Q: The target is a type II toxin-antitoxin system VapC family toxin from Cyanophyceae.

Target sequence: MSHKKAYIDSGVLITAFQGIQSASIKAYQILNDENRQFASSRFVQLEVLPKATFNKQQEEIEFYETFFLAVNYWATDLEKIIQNAHEIAGTYGLAAMDALHVAAALQIRPLA

Starting nanobody, numbered sequentially rather than by an antibody scheme: EVQLVESGGGLVQAGGSLRLSCVASGITLSTYHNAWYRQPPGNERDWVATIFFARKLYADSVKGRFTVSRDNAKNTLYLQMNSLEPEDTATYYCWDGGNKIWGQGTLVTVSS

Here is the predicted structure of the unmutated complex.
Amino acid sequence: MSHKKAYIDSGVLITAFQGIQSASIKAYQILNDENRQFASSRFVQLEVLPKATFNKQQEEIEFYETFFLAVNYWATDLEKIIQNAHEIAGTYGLAAMDALHVAAALQIRPLA
Amino acid sequence: EVQLVESGGGLVQAGGSLRLSCVASGITLSTYHNAWYRQPPGNERDWVATIFFARKLYADSVKGRFTVSRDNAKNTLYLQMNSLEPEDTATYYCWDGGNKIWGQGTLVTVSS
């Protein structure tokens, strides 16, 4: 049995927390897959935790913090992520945060 | 009527074992997010263990001694507590993150 690394972005986490029926089904399938090992970055933390904190959403904070405890791989070379995100955004026309997430994901899964 | 009811607490000697149960009625336990917390006498409520999707997470103080599990057919969350220590003395509460409800608690007293 092989384990697949999956970079879980903030959209998946937000959708899973909201639990809105049809929208959450795919997010739950991703998170409930035993064969996936989770990857994340401090960019995901920055997207979900400060807003929940400002809005005093303690249950939401607890959900995200629980996910971060379950993360197996952290993309930590922030300088290289930012550098690569510039090139990715310039090449594919991505917004800044999307490019950062793509760059972080590639740092976790340098593909064969 | 919607509630979580813990049971299985009691007095046990150090080194002993107990199994706590948390039965949900009026709702189905979330299959994604369930937890056990404990509140030692005169102290704040502390996290003990969590089922988060396909993962089980434990506080460092209980790793290797406690096991969380769920029986969906019985709509019941369990906490198997082995090698109990006096520091484990607390009221134990279950939490269902999907329905965002707490149980009423069950007292565990560990004597030396």

A: All the structures and effects on binding discussed here are computed predictions, not laboratory measurements.

Q: What comes of changing the binder's phenylalanine 52 to leucine and arginine 55 to tryptophan?

A: The mutant ranks far lower, so the starting sequence remains the working design. In the binder's CDR2 loop, Phe52 rests against target Phe63, Thr66 and Phe67, while Arg55 hydrogen-bonds to the backbone of target Arg36. Losing either the ring or that bond could matter, but the mutant cannot be placed reliably on the target.

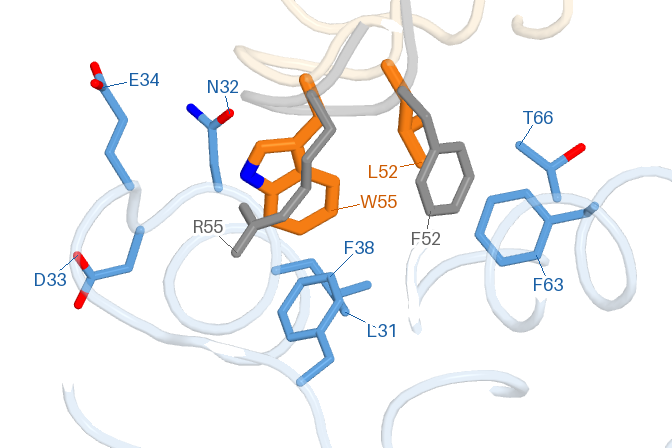
Arginine 55 to tryptophan and phenylalanine 52 to leucine are overlaid on the earlier pose, with old side chains gray, new ones orange and target residues, including Phe38 and Phe63, blue. Each close-up shows one of several predicted models, with close polar atoms joined by dashes; the text goes by what most predictions agree on, which may be fewer bonds.

Q: What about tyrosine 32 to phenylalanine, phenylalanine 52 to isoleucine and leucine 57 to valine?

A: This ranks higher and becomes the working design. Binder Phe32 keeps target Tyr28 and adds Phe63, Ile52 keeps the old ring's partners, and Val57 adds target Thr66 to Leu69 and Ala70. The binder's framework also gains contacts, although Ala54 loses its backbone hydrogen bond to target Asn32. Broader nonpolar contact may explain the gain, which belongs to the three mutations together.

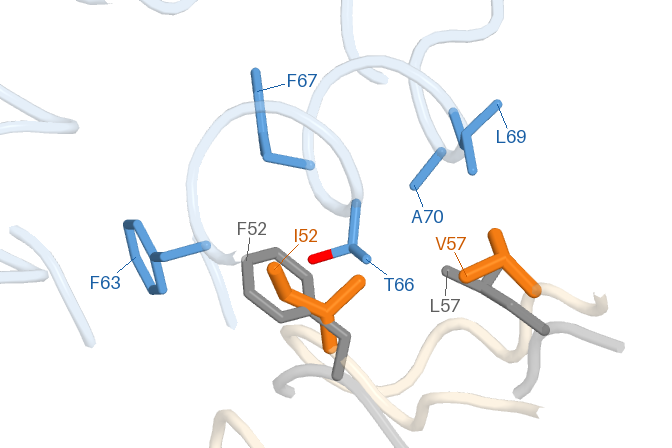
Phenylalanine 52 to isoleucine and leucine 57 to valine appear beside target Phe63, Thr66 and Leu69.

Q: And phenylalanine 53 to lysine with arginine 55 to tyrosine?

A: That pair is computed to be strongly unfavorable. Binder Phe53 sits among target Ala16, Tyr28, Leu31, Phe38, Phe63 and Phe67, and Arg55 now bonds to the target backbone at Leu31, Asp33 and Arg36. No dependable pose emerges, but a charged lysine probably suits that greasy pocket poorly.

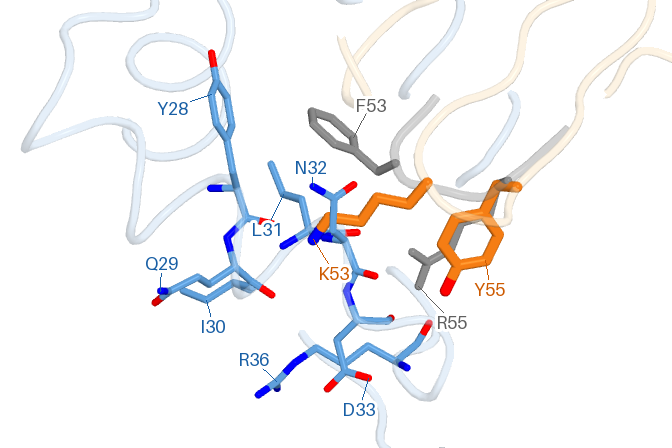
Phenylalanine 53 to lysine and arginine 55 to tyrosine are overlaid near target Tyr28, Leu31 and Arg36.

Q: How do phenylalanine 53 to tyrosine and alanine 54 to serine fare?

A: They rank far lower, with the binder's placement uncertain. Each adds a hydroxyl, one in the nonpolar pocket and one where Ala54 only grazes target Asn32 and Glu34. Burying a hydroxyl without a partner may be costly in this pose, though neither mutation is isolated.

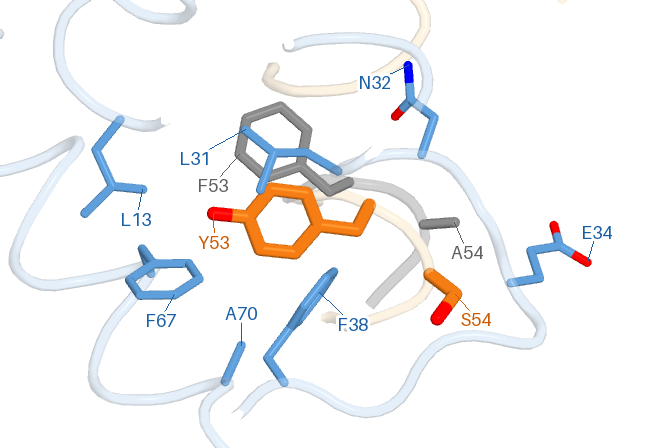
Phenylalanine 53 to tyrosine and alanine 54 to serine are shown with target Leu31, Asn32 and Phe38.

Q: What happens with alanine 54 to tyrosine and valine 57 to serine?

A: The result is strongly unfavorable in the predictions, and no clear pose forms. Serine would offer less nonpolar surface than Val57 to target Thr66, Leu69 and Ala70, and tyrosine might crowd the space around binder position 54.

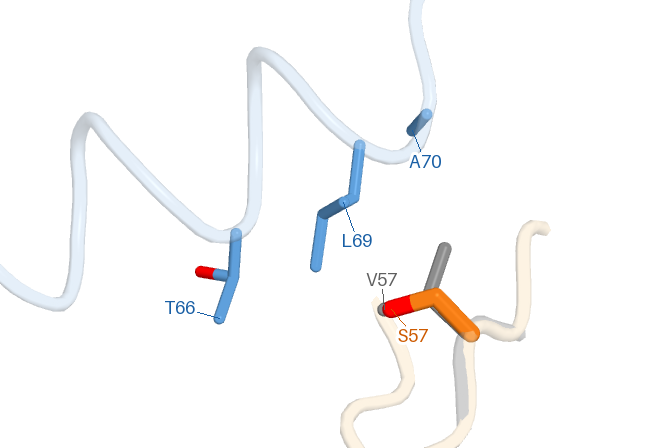
Valine 57 to serine is overlaid beside target Thr66, Leu69 and Ala70.

Q: Suppose the mutations are threonine 31 to glutamine, phenylalanine 53 to lysine and arginine 55 to threonine?

A: That mutant ranks far lower and lacks a trustworthy pose. Binder Thr31 only brushes target Asn32, so the likelier costs are a charge in the pocket around Phe53 and a threonine too short to make Arg55's bonds.

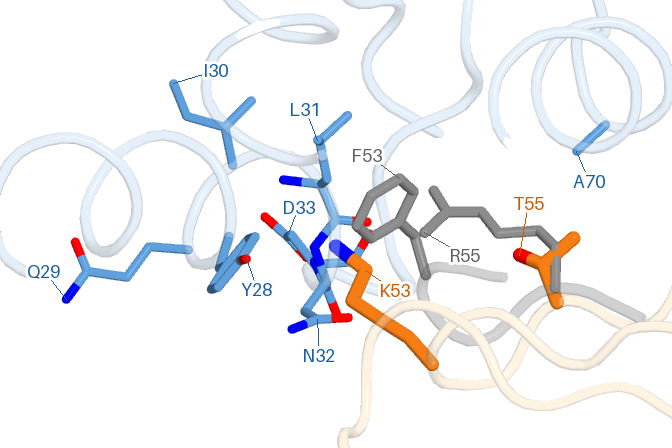
Phenylalanine 53 to lysine and arginine 55 to threonine are overlaid near target Tyr28, Leu31 and Asp33.

Q: What of phenylalanine 53 to tyrosine, arginine 55 to valine and lysine 100 to isoleucine?

A: These are also computed to be very unfavorable. They alter the pocket ring and remove the hydrogen-bonding groups of Arg55 and of Lys100, a CDR3 residue that bonds to the backbone of target Phe17. Without a reliable pose, the costs cannot be separated.

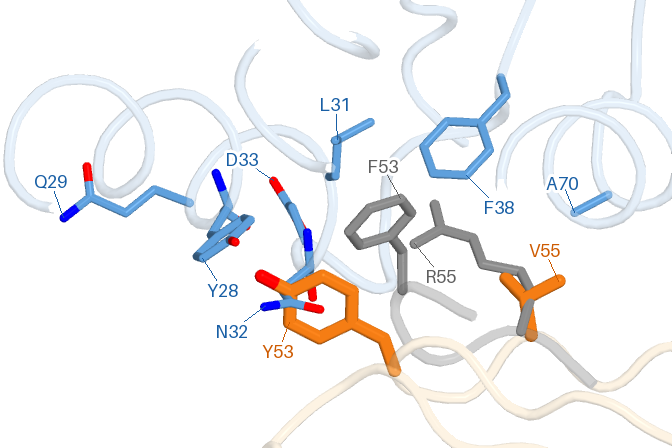
Phenylalanine 53 to tyrosine and arginine 55 to valine are overlaid by target Tyr28, Leu31 and Phe38.

Q: How about phenylalanine 32 to tyrosine, arginine 55 to asparagine and valine 57 to leucine?

A: This ranks lower. The pose shifts, and Asn55 trades arginine's hydrogen bonds for ones to target Asn72 and the backbone of Ala70. Binder Tyr32 keeps target Phe63 but exchanges Tyr28 for Thr66, while Leu57 scarcely reaches target Leu69. The new bonds apparently do not make up for what is lost.

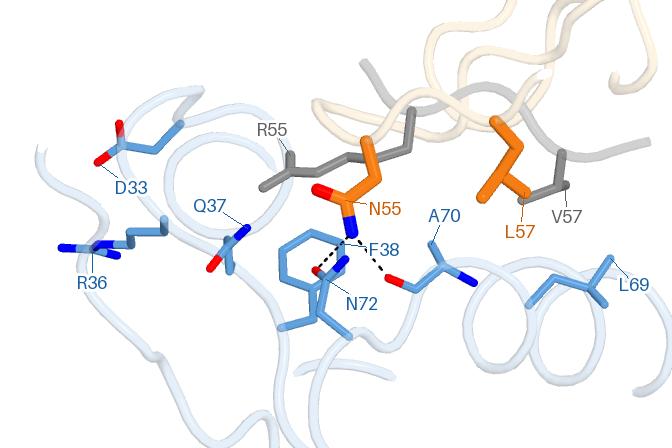
Arginine 55 to asparagine and valine 57 to leucine appear with target Arg36, Leu69, Ala70 and Asn72.

Q: And phenylalanine 32 to tyrosine, threonine 50 to isoleucine and isoleucine 52 to leucine?

A: The combination ranks far lower. All three original residues touch the target helix bearing Phe63, Thr66 and Phe67. The fit there may be sensitive to side-chain shape, but the mutant's position is too uncertain to show why.

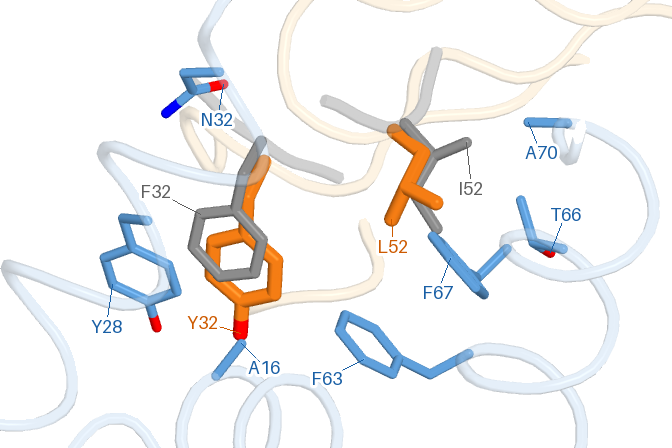
Isoleucine 52 to leucine and phenylalanine 32 to tyrosine are drawn with target Tyr28, Phe63 and Phe67.

Q: What do phenylalanine 32 to tyrosine and valine 57 to leucine do as a pair?

A: They are computed to be strongly unfavorable, leaving no settled pose. Both restore starting residues, facing target Tyr28 and Leu69 respectively, so Ile52 may depend on the mutations it arrived with. The same pair fares less badly alongside Asn55, which suggests that these positions influence one another.

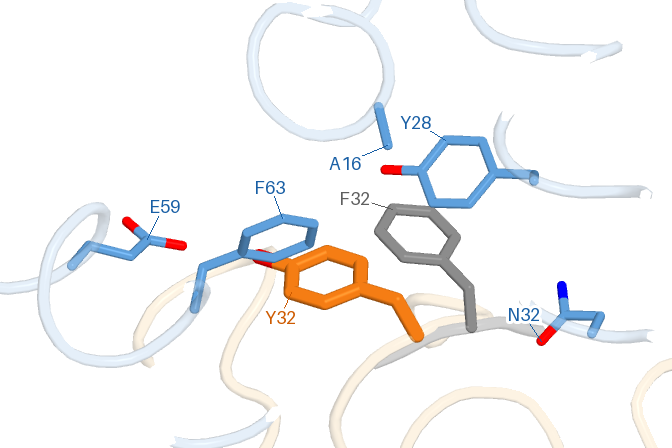
Phenylalanine 32 to tyrosine is shown near target Tyr28 and Phe63.

Q: What follows from arginine 55 to isoleucine and valine 57 to isoleucine?

A: The mutant ranks far lower and cannot be positioned with confidence. Isoleucine's side chain cannot replace Arg55's bonds to the target backbone, a plausible cost, although extra bulk against target Thr66, Leu69 and Ala70 could contribute.

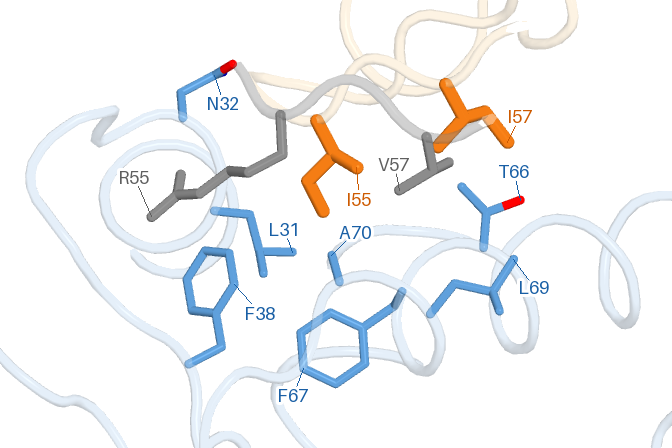
Arginine 55 to isoleucine and valine 57 to isoleucine appear by target Phe38, Leu69 and Ala70.

Q: How do histidine 33 to phenylalanine and phenylalanine 53 to tyrosine turn out?

A: They rank higher, and both enter the working design. In CDR1, Phe33 reaches target Phe63, Thr66 and Phe67, where histidine meets only Phe63. The pose shifts, Tyr53 lies outside the pocket against target Leu31 and Asn32, and binder Tyr37 hydrogen-bonds to target Thr66. Since Tyr53 also appears in unfavorable mutants, Phe33 may allow an arrangement that accommodates its hydroxyl.

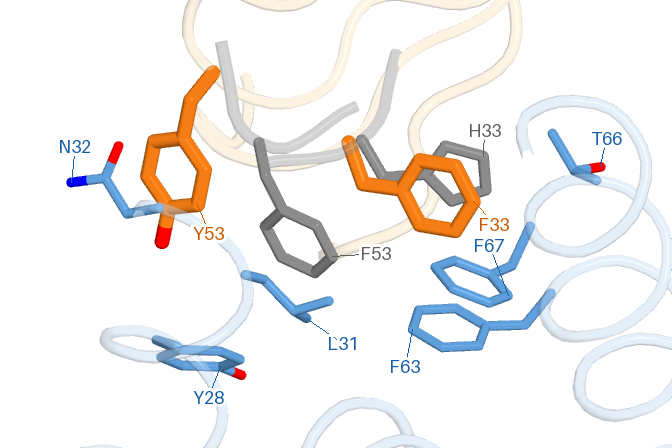
Phenylalanine 53 to tyrosine and histidine 33 to phenylalanine are shown in the new pose with target Leu31, Asn32, Phe63 and Phe67.

Q: What about isoleucine 52 to phenylalanine, valine 57 to isoleucine and glycine 97 to leucine?

A: This set is computed to be favorable and is carried forward. With another shift in pose, Phe52 meets target Phe63, Thr66 and Phe67, where isoleucine touches Phe38 and Phe67. Ile57 adds target Leu69 to Ala70, and Leu97 spans target Glu59, Glu62 and Phe63, where glycine makes almost no contact. Binder Thr31 and Tyr37 gain hydrogen bonds to target Tyr28 and Glu62. Together, the larger side chains seem to cover the helix better.

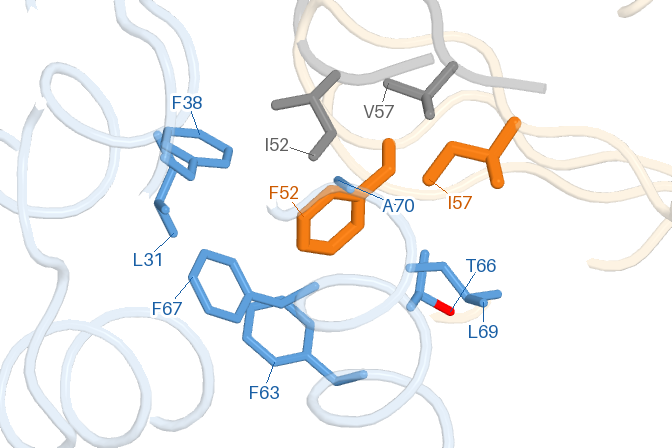
Isoleucine 52 to phenylalanine and valine 57 to isoleucine are drawn with target Phe63, Phe67, Leu69 and Ala70.

Q: And phenylalanine 32 to methionine, tyrosine 53 to serine and leucine 97 to methionine?

A: Those rank far lower. The binder moves, Met32 contacts target Tyr28 instead of Phe63, and Met97 leaves the target's glutamates for Phe17 and Tyr28. Of Tyr53's target partners, now Tyr28, Leu31, Asn32 and Phe63, serine keeps only Asn32. Its new hydrogen bond there probably cannot offset the loss of two rings.

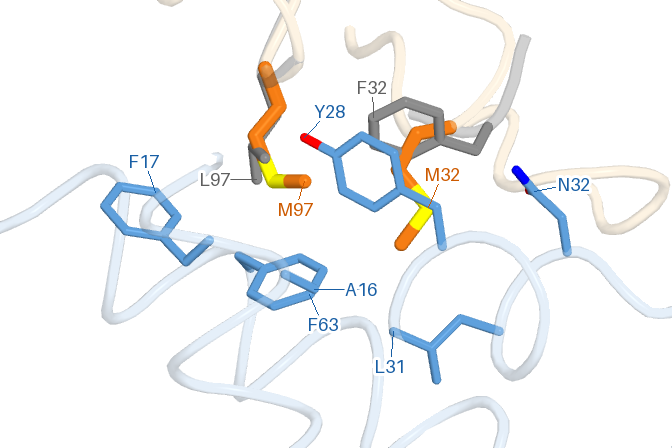
Leucine 97 to methionine and phenylalanine 32 to methionine are shown in the new pose with target Phe17, Tyr28 and Phe63.

Q: What is predicted for phenylalanine 52 to valine, arginine 55 to methionine and tryptophan 95 to leucine?

A: A strongly unfavorable result, with no credible pose. The mutant gives up Phe52's ring on the helix, Arg55's bond to target Arg36, and Trp95's contact with target Glu59 and hydrogen bond to Glu62. Any of these could matter.

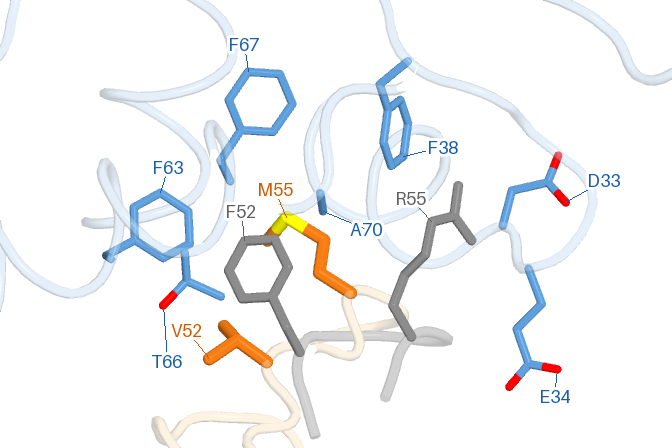
Arginine 55 to methionine and phenylalanine 52 to valine appear near target Phe38, Phe63 and Phe67.

Q: How about phenylalanine 32 to tryptophan, tyrosine 53 to tryptophan and lysine 100 to serine?

A: This mutant ranks far lower. Both tryptophans keep their predecessors' partners, and Ser100 gains a hydrogen bond to target Glu59. Binder Thr31 loses its bond to target Tyr28, and Leu97 loses target Phe63. The bigger rings may displace their neighbors, but the contacts hardly explain so large a drop.

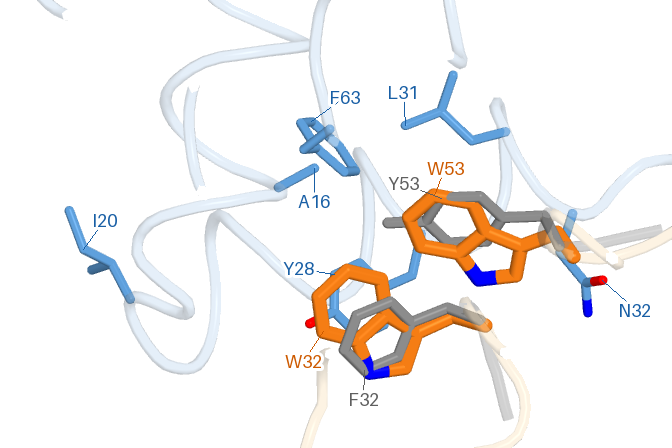
Tyrosine 53 to tryptophan and phenylalanine 32 to tryptophan are drawn beside target Tyr28, Leu31 and Phe63.

Q: What happens with phenylalanine 33 to histidine, tyrosine 53 to phenylalanine and leucine 97 to glycine?

A: These reversions are computed to be very unfavorable. Phe53 keeps tyrosine's partners, but His33 only skims target Phe63 and Thr66, Gly97 makes no lasting contact, and binder Trp95 loses target Glu59 and Glu62. That points toward positions 33 and 97 without isolating either.

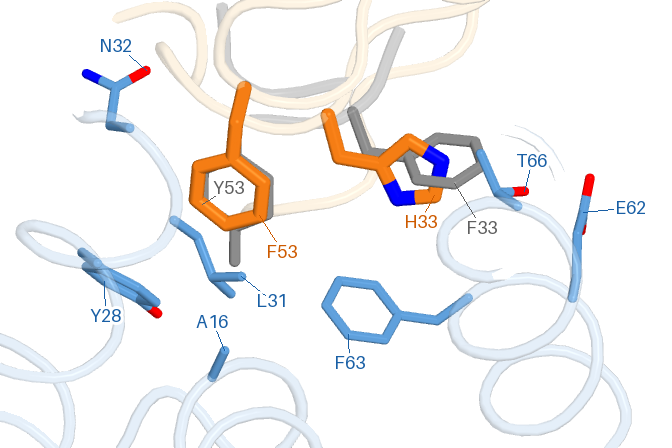
Tyrosine 53 to phenylalanine and phenylalanine 33 to histidine appear with target Tyr28, Glu62 and Phe63.

Q: And phenylalanine 33 to tryptophan, phenylalanine 52 to histidine and tyrosine 53 to tryptophan?

A: They rank far lower, and the pose is unresolved. All three original rings gather around target Phe63, so two bulkier rings and a more polar one may disrupt that cluster.

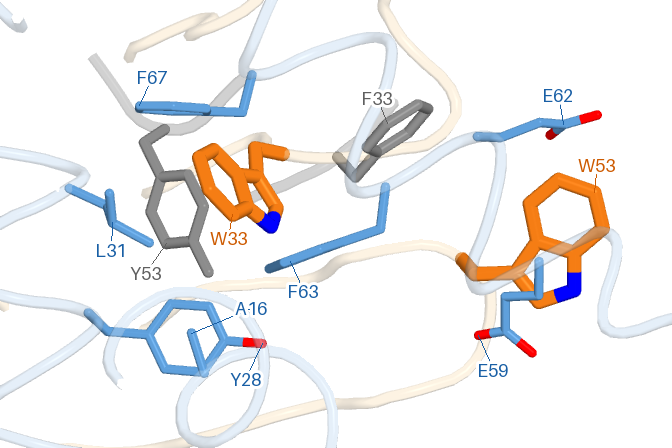
Phenylalanine 33 to tryptophan and tyrosine 53 to tryptophan are shown by target Tyr28, Phe63 and Phe67.

Q: What of phenylalanine 32 to tyrosine with lysine 56 to arginine?

A: It ranks about level with the working design, which stays unchanged. Either ring at binder position 32 touches target Phe63, and neither residue at 56 makes steady contact. Tyr32 thus seems tolerated here, despite appearing in earlier unfavorable mutants.

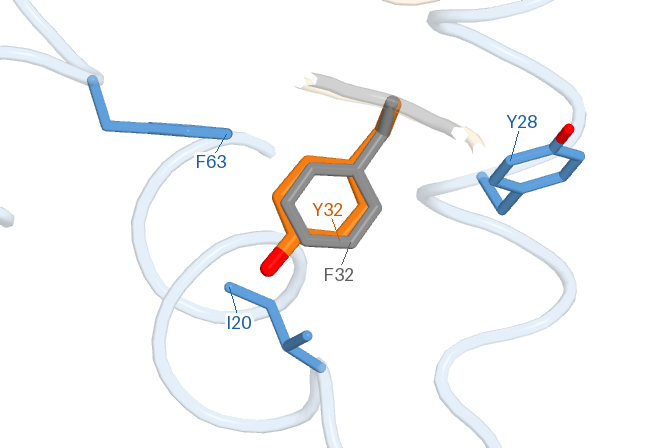
Phenylalanine 32 to tyrosine is drawn with target Ile20, Tyr28 and Phe63.

Q: Which design ranks highest overall?

A: The one carrying tyrosine 32 to phenylalanine, histidine 33 to phenylalanine, phenylalanine 53 to tyrosine, leucine 57 to isoleucine and glycine 97 to leucine, with Phe52 restored. It ranks far higher than the start, and its interface is confidently predicted.

Its sequence: EVQLVESGGGLVQAGGSLRLSCVASGITLSTFFNAWYRQPPGNERDWVATIFYARKIYADSVKGRFTVSRDNAKNTLYLQMNSLEPEDTATYYCWDLGNKIWGQGTLVTVSS

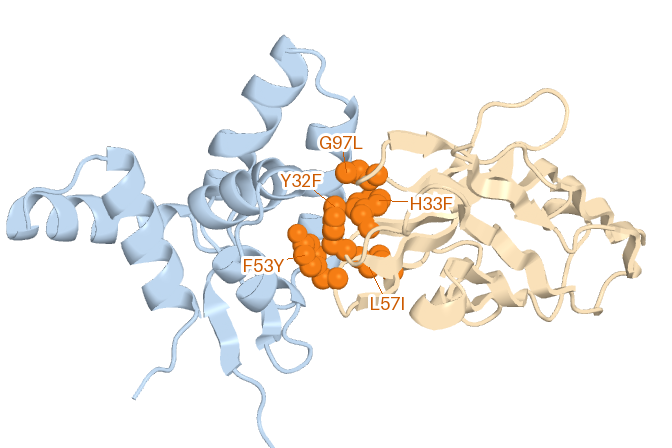
The whole complex has the target in pale blue, the binder in pale orange and side chains that differ from the start as orange spheres.

Q: What does this target want from a binder?

A: The predictions favor nonpolar coverage of the target helix around Phe63. The binder supplies aromatic rings at 32, 33, 52 and 53, leucine at 97, and isoleucine at 57 against target Leu69 and Ala70. Hydrogen bonds border this patch, from binder Thr31 to target Tyr28, Tyr37 and Trp95 to target Glu62, Ala54's backbone to target Asn32, and Arg55 to the backbone of target Arg36.

They disfavor combinations that put lysine or serine at 53, crowd the ring cluster with tryptophans, strip back 33 and 97, or replace Arg55. These mutations all come in groups and the pose can move, so each preference is best judged alongside its neighbors.